Designing a minibinder for an FCP1 homology domain

A phenylalanine sits on a loop of our target, an FCP1 homology domain-containing protein from Cytophagales, offering an aromatic ring in a neighborhood full of charged side chains. A 64-residue minibinder meets this site with two helices. All structures and binding effects described here come from computation rather than measurement.

Target sequence: MIRLYLDIDGVLLTKRNTQSPDFGAEFIVFVTQYFDCYWLTTHCRGLAHTAVQYLASFYGVSTLQHLQAVKATMWETLKTEAIDFSTDFYWLEDAPFKSEQLALHKHGLTDRLLLVDLDLDKAFELRKHKMYLEELLTATE

Starting binder: VSELERLLRRGDRYRNLGRAIRRLAEERRAGGRDPAAEAAEGDEFFRLMVEELDEYLAEVRRAQ

Predicted complex (target, then binder):
Amino acid sequence: MIRLYLDIDGVLLTKRNTQSPDFGAEFIVFVTQYFDCYWLTTHCRGLAHTAVQYLASFYGVSTLQHLQAVKATMWETLKTEAIDFSTDFYWLEDAPFKSEQLALHKHGLTDRLLLVDLDLDKAFELRKHKMYLEELLTATE
Amino acid sequence: VSELERLLRRGDRYRNLGRAIRRLAEERRAGGRDPAAEAAEGDEFFRLMVEELDEYLAEVRRAQ
Repeated sequence: MIRLYLDIDGVLLTKRNTQSPDFGAEFIVFVTQYFDCYWLTTHCRGLAHTAVQYLASFYGVSTLQHLQAVKATMWETLKTEAIDFSTDFYWLEDAPFKSEQLALHKHGLTDRLLLVDLDLDKAFELRKHKMYLEELLTATE
Repeated sequence: VSELERLLRRGDRYRNLGRAIRRLAEERRAGGRDPAAEAAEGDEFFRLMVEELDEYLAEVRRAQ
């Protein structure tokens, strides 16, 4: 199963007015069903429930139940500290640090970073990423 | 929402980065590493982290 590292701010919540993005709940259901999901966010430093708790005022109970499948990570400085580079992984992030991008580059894995811009096409940004991730699932069959 | 407000909402990431920069700077002054292998790679990462924070702080100043 492909591993998927999930940011919250700018990926599952908008930054301008902090709310669930269009297609957010549907995207969560999709990725939690088909991917081995991990939090990679300032809202989770070893405890997955802190991330789910943060999302609780933005998503419905049904969606929050799916989020229980998302696993914790621990990192201090760079999110890339928590990435297991030996796995088949992708990372959904809106604003990776240059040093984090360097870490991916040194492993030859710059294509594993999926940049999310919820402001670029509000209705379709997460749909676009779902379509790409679906292609990955069919390619592994 | 103002540009300054949007920038300040990103502040948590940059506070963590600043804390890490301070920690790494302290470690560099203390020494005790293999400088041949770690110093070159560590210098590149350290430089990029400092650059990232400096760019953010410059954006905040422009928005004030």

That ring is target Phe97, and binder Arg13, Tyr14 and Leu17 on helix 1 gather around it, joined by Glu52 on helix 2. Helix 2 also runs along the target helix from Lys98 to Lys106. Each variant is compared with the baseline, the best design so far.

For the Arg9Ala + Glu55Arg variant, predicted affinity falls relative to the starting baseline. Binder Arg9, on helix 1, hydrogen bonds to the backbone of target Arg16, while Glu55, on helix 2, forms a salt bridge with target Lys98. Alanine has no side-chain donor and arginine could repel lysine, but the variant has no reliable pose, and either replacement could be responsible.

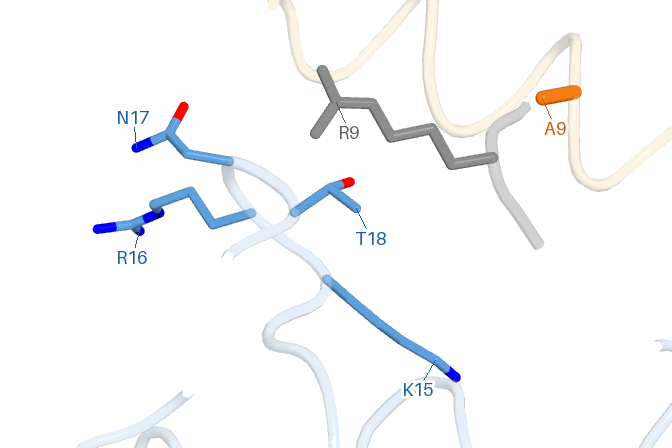
Arg9Ala overlaid on the earlier pose, with the old side chain gray, the new one orange, and target Lys15, Arg16, Asn17 and Thr18 blue. Each close-up shows one of several predicted models, with close polar atoms joined by dashes; the text follows the consensus of the predictions, so the two can differ.

The Arg13Phe + Arg23Phe variant is expected to lose affinity. In the baseline, these helix 1 arginines pair with target Glu100 and Glu76 respectively, and Arg13 also bonds to the backbone of target Ala95. Phenylalanine can supply none of those polar interactions. That may explain the loss, though no dependable structure shows where the rings go.

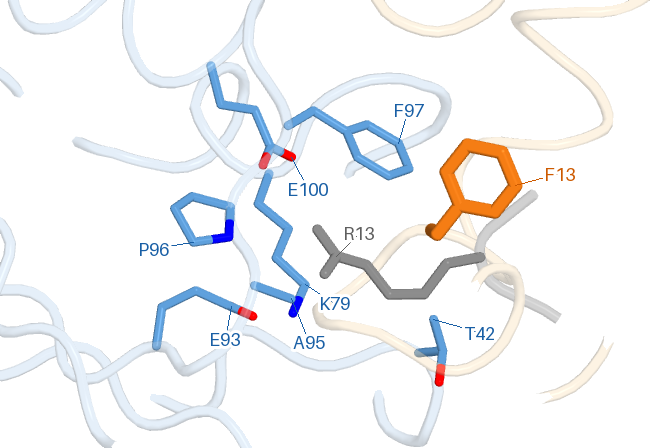
Arg13Phe overlaid on the earlier pose, near target Lys79, Ala95, Phe97 and Glu100.

Per the model, Glu44Arg probably impairs recognition of the target. Binder Glu44, on helix 2, rests against target Leu102 and pairs with Lys106. Reversing its charge plausibly turns attraction into repulsion, although the variant's placement is uncertain.

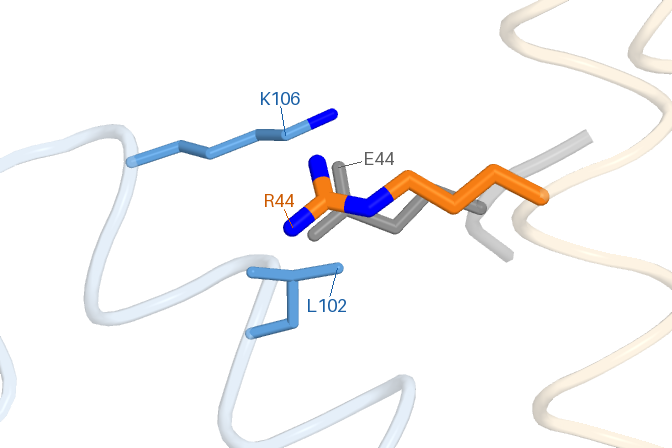
Glu44Arg beside target Leu102 and Lys106.

As a result of Ala20Tyr, predicted affinity is lost. The small helix 1 alanine fits against target Thr77, and a tyrosine ring may need more room than that spot offers. With no trustworthy pose, crowding remains an inference.

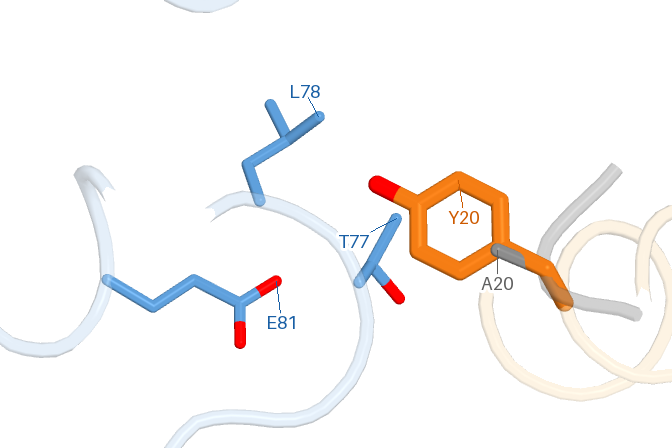
Ala20Tyr overlaid on the earlier pose, near target Thr77, Leu78 and Glu81.

Under Glu52Ile, computed affinity goes down. Binder Glu52 lies against target Phe97 and accepts a hydrogen bond from the backbone of Lys98. Isoleucine's side chain cannot accept that bond, a likely cost, though the model settles on no clear arrangement.

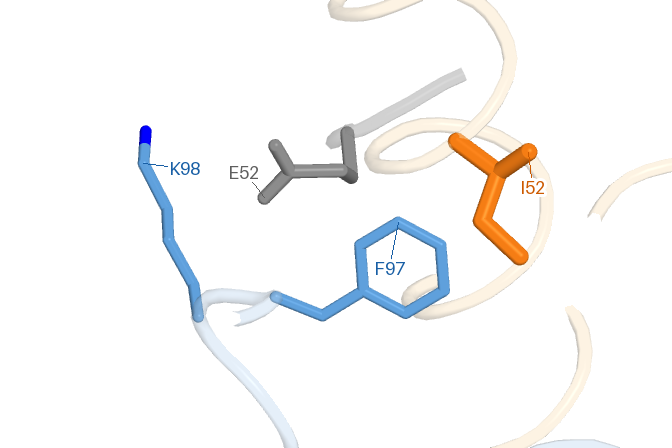
Glu52Ile beside target Phe97 and Lys98.

Set the Phe45Ala variant against the baseline, and they are predicted to bind about the same. The helix 2 phenylalanine covers target Ser99, Leu102, Ala103 and Lys106, whereas alanine only grazes the first two. Target Lys106 also switches its salt bridge from binder Glu44 to Glu41. The ring seems dispensable for all its contact, but a tie leaves the baseline in place.

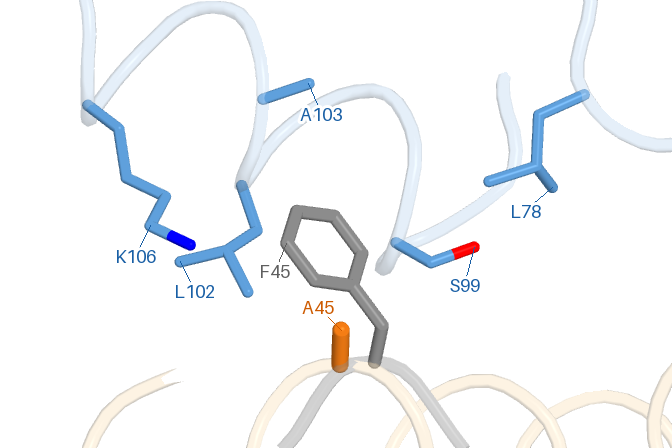
Phe45Ala with target Ser99, Leu102, Ala103 and Lys106.

For the Met49Phe variant, modelled affinity falls. Binder Met49, on helix 2, just brushes target Thr77 and Ser99. A rigid ring may fit less easily than flexible methionine, but there is no convincing pose to check that against.

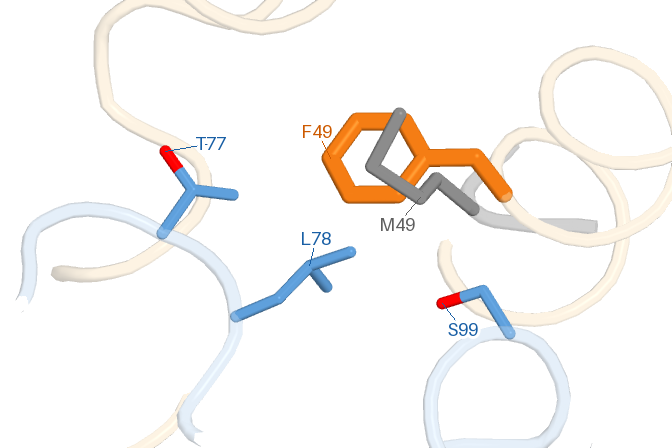
Met49Phe near target Thr77, Leu78 and Ser99.

The Glu59Arg variant is predicted to gain affinity, and it becomes the baseline. Neither side chain makes lasting contact with the target from this helix 2 position. Elsewhere, binder Arg9 gains a hydrogen bond to target Thr18, and binder Arg13 settles against target Thr42. The contacts do not explain how the replacement brings this about.

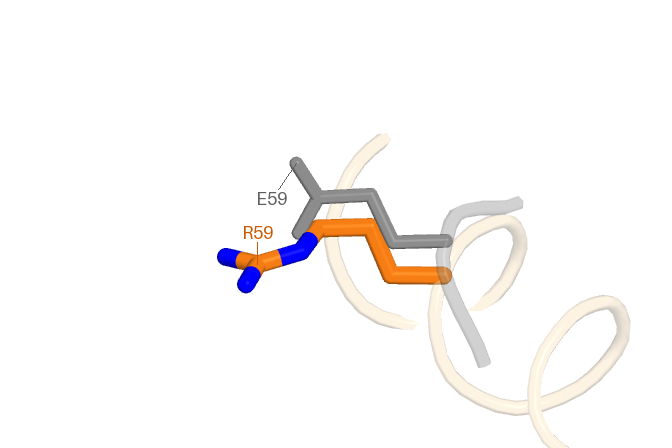
Glu59Arg, with no target residue close enough to draw.

According to the model, Arg10Lys + Phe45Asp probably weakens recognition. On helix 1, binder position 10 stays positive and close to target Lys15. At position 45, aspartate gains a salt bridge to target Lys106 but gives up the ring's packing. Since alanine is tolerated there, the trouble may be a charge beside nonpolar target Leu102 and Ala103, though neither replacement is tested alone.

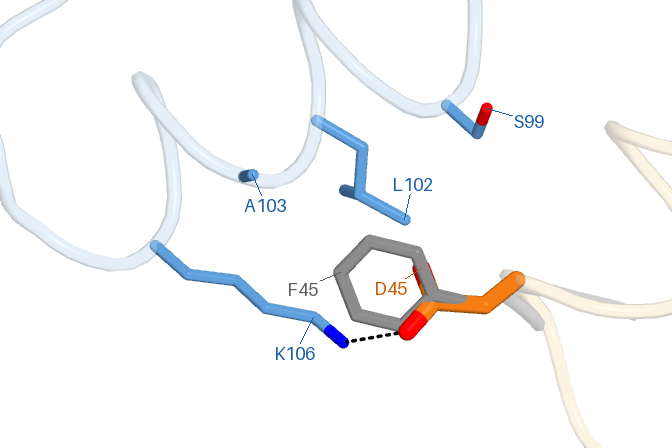
Phe45Asp with target Ser99, Leu102, Ala103 and Lys106.

As a result of Asn16Arg, predicted affinity is gained, and the replacement joins the baseline. The helix 1 asparagine hydrogen bonds to the backbone of target Glu76. Arginine keeps that bond and also lies against target Arg45 and Glu76, while binder Asp12 gains a salt bridge to Arg45. The added packing and pairing apparently outweigh bringing two arginines together.

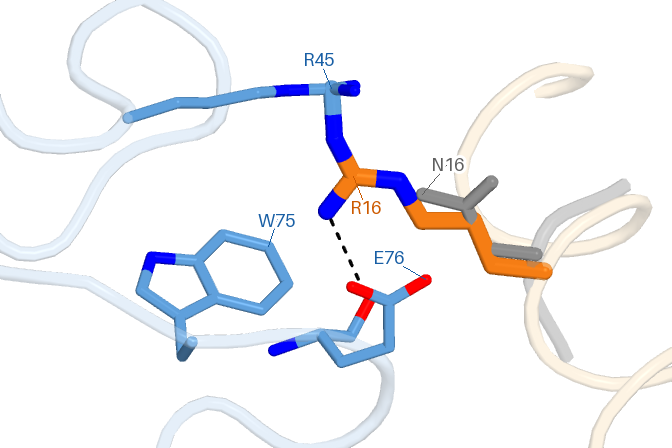
Asn16Arg beside target Arg45, Trp75 and Glu76.

Under Arg6Glu + Glu52Asp, computed affinity goes up, and both replacements are carried forward. On helix 1, binder Arg6 hardly reaches target Arg16, whereas glutamate forms a salt bridge with it and leans on Lys15, suiting this positive loop. Binder Arg9 also gains a salt bridge to target Asp9. At binder position 52, the shorter aspartate keeps the contact with target Phe97 and the bond to the Lys98 backbone, adding bonds to both backbone and side chain of Ser99. A carboxylate is a natural partner for the exposed amides at the start of a helix. Both changes look helpful, but their contributions cannot be separated.

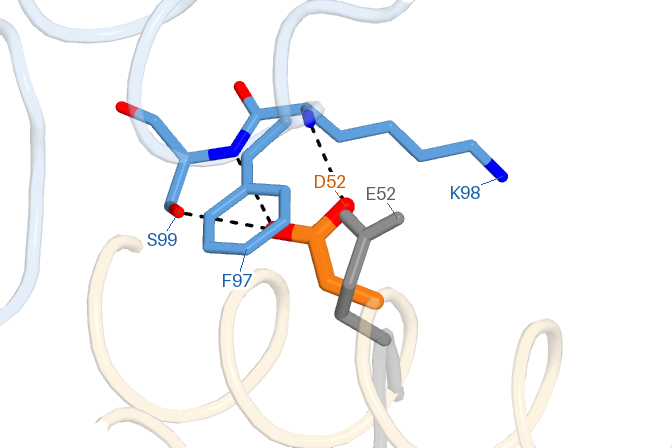
Glu52Asp beside target Phe97, Lys98 and Ser99.

The Asp12Pro variant and the baseline are expected to bind about equally, so aspartate stays. Binder Asp12 now only skims target Thr42, and proline makes no persistent contact, while binder Arg13 picks up a salt bridge to target Glu93. Proline usually strains a helix, yet no net penalty appears at this point in helix 1.

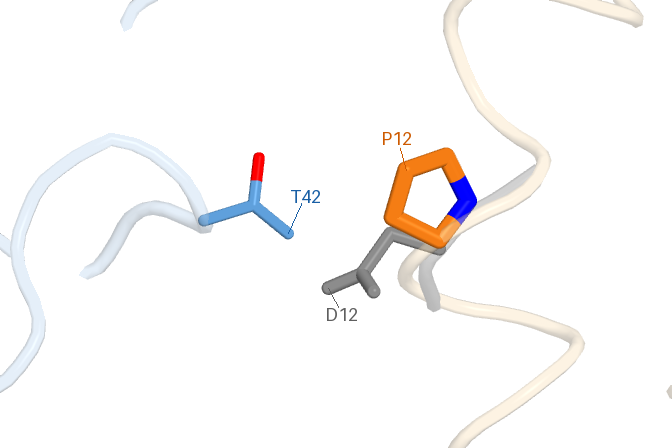
Asp12Pro near target Thr42.

For the Arg13Ile + Phe45Tyr variant, predicted affinity falls sharply. Tyrosine touches the same target residues as phenylalanine: Ser99, Leu102 and Ala103. Isoleucine keeps contact with target Thr42 and Phe97 and trades Lys79 for Trp75, but loses the salt bridge to Glu100. The bridges from binder Glu6 to target Arg16 and binder Arg9 to target Asp9 also go, with Glu6 turning to target Lys15. Position 13 looks the likelier cause, though this pair cannot establish that.

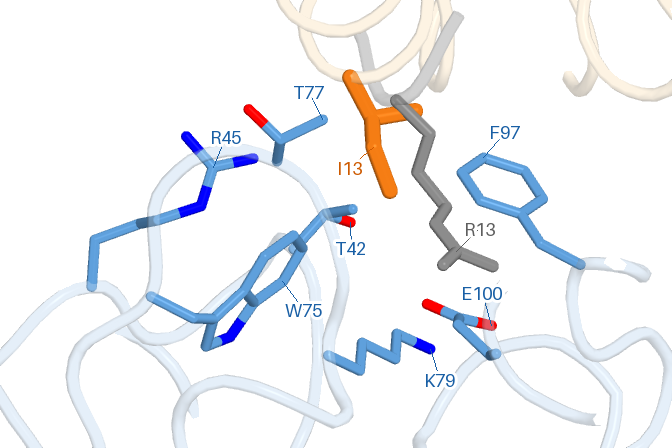
Arg13Ile among target Thr42, Trp75, Lys79, Phe97 and Glu100.

The Glu44Arg variant, tried on the current baseline, is again predicted to lose affinity. This time there is a structure to read: arginine still rests on target Leu102, but the salt bridge to Lys106 is gone, and some helix 1 contacts slip too. Packing alone seems unable to make up for the reversed charge.

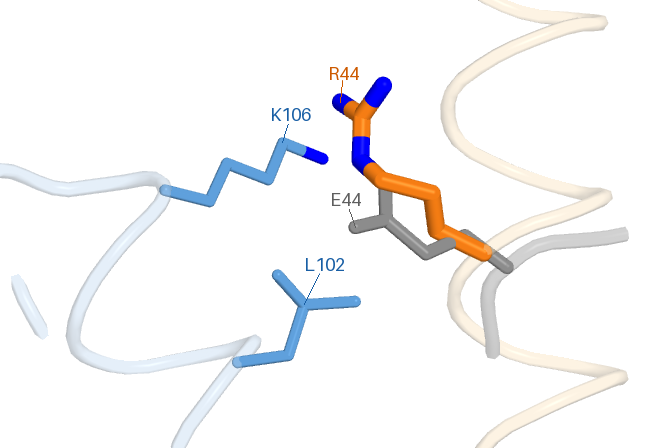
Glu44Arg with target Leu102 and Lys106.

Per the model, Phe45Met probably leaves recognition intact, and the baseline keeps phenylalanine. Methionine covers the same patch of target Ser99, Leu102 and Ala103, which again suggests that a ring is optional. Binder Arg9 loses its salt bridge to target Asp9 and its packing against Thr18 without an evident net cost.

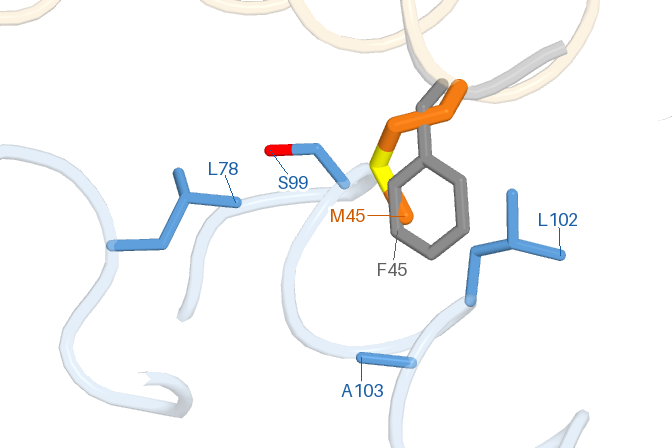
Phe45Met with target Leu78, Ser99, Leu102 and Ala103.

As a result of Arg13Ile alone, a great deal of predicted affinity is lost. Isoleucine again touches target Thr42, Trp75 and Phe97 but cannot pair with Glu100, and binder Arg10 loses its salt bridge to target Asp94. This replacement is therefore enough for a large drop without Phe45Tyr. Arginine probably suits the spot because it both packs against Phe97 and delivers a charge to Glu100, even with target Lys79 nearby.

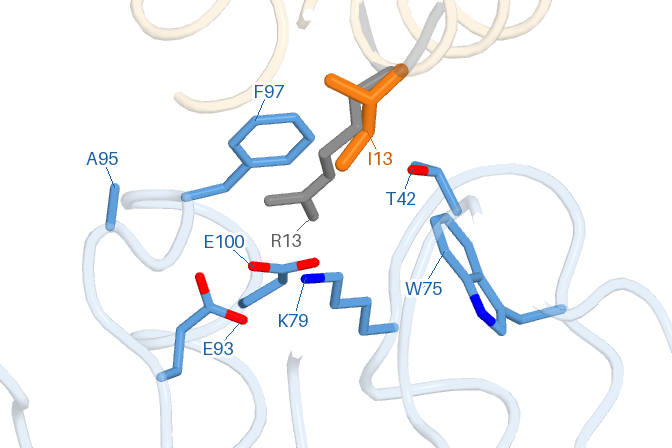
Arg13Ile with target Thr42, Trp75, Glu93, Phe97 and Glu100.

The best design overall carries Arg6Glu + Asn16Arg + Glu52Asp + Glu59Arg. It is predicted to bind far better than the start, with a confidently modelled interface.

Final binder: VSELEELLRRGDRYRRLGRAIRRLAEERRAGGRDPAAEAAEGDEFFRLMVEDLDEYLARVRRAQ

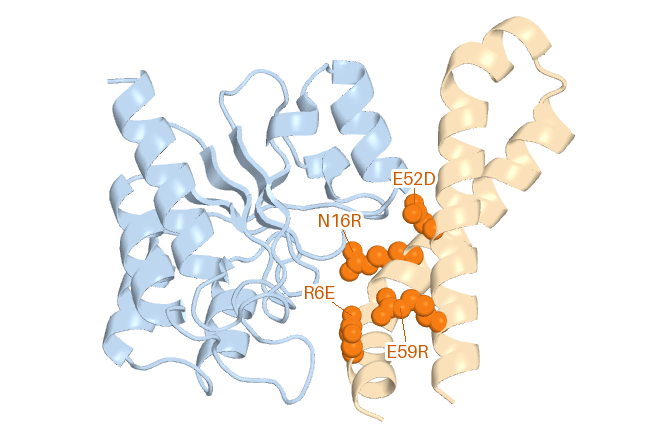
The final complex, with the target pale blue, the binder pale orange and the side chains that differ from the start as orange spheres.

The predictions favor a binder that surrounds target Phe97 and answers the polar groups around it. On binder helix 1, the clearest preference is for arginine at 13, reaching target Glu100, while Tyr14 and Leu17, never varied here, pack against the ring. Arginine is favored at 16 and a small side chain at 20. Glutamate at 6 suits the target's Lys15 and Arg16, although its support comes from a paired replacement.

On binder helix 2, the predictions favor acids facing the target helix: Glu44 for target Lys106, Glu51 and Glu55 for target Lys98, and a carboxylate at 52, where aspartate reaches both Lys98 and Ser99. Position 45 accepts alanine, methionine or phenylalanine, and arginine at 59 helps for reasons that remain unclear. The changes to avoid are a positive charge at 44, bulky rings at 20 or 49, and hydrophobic side chains in place of the charged anchors at 13 and 52.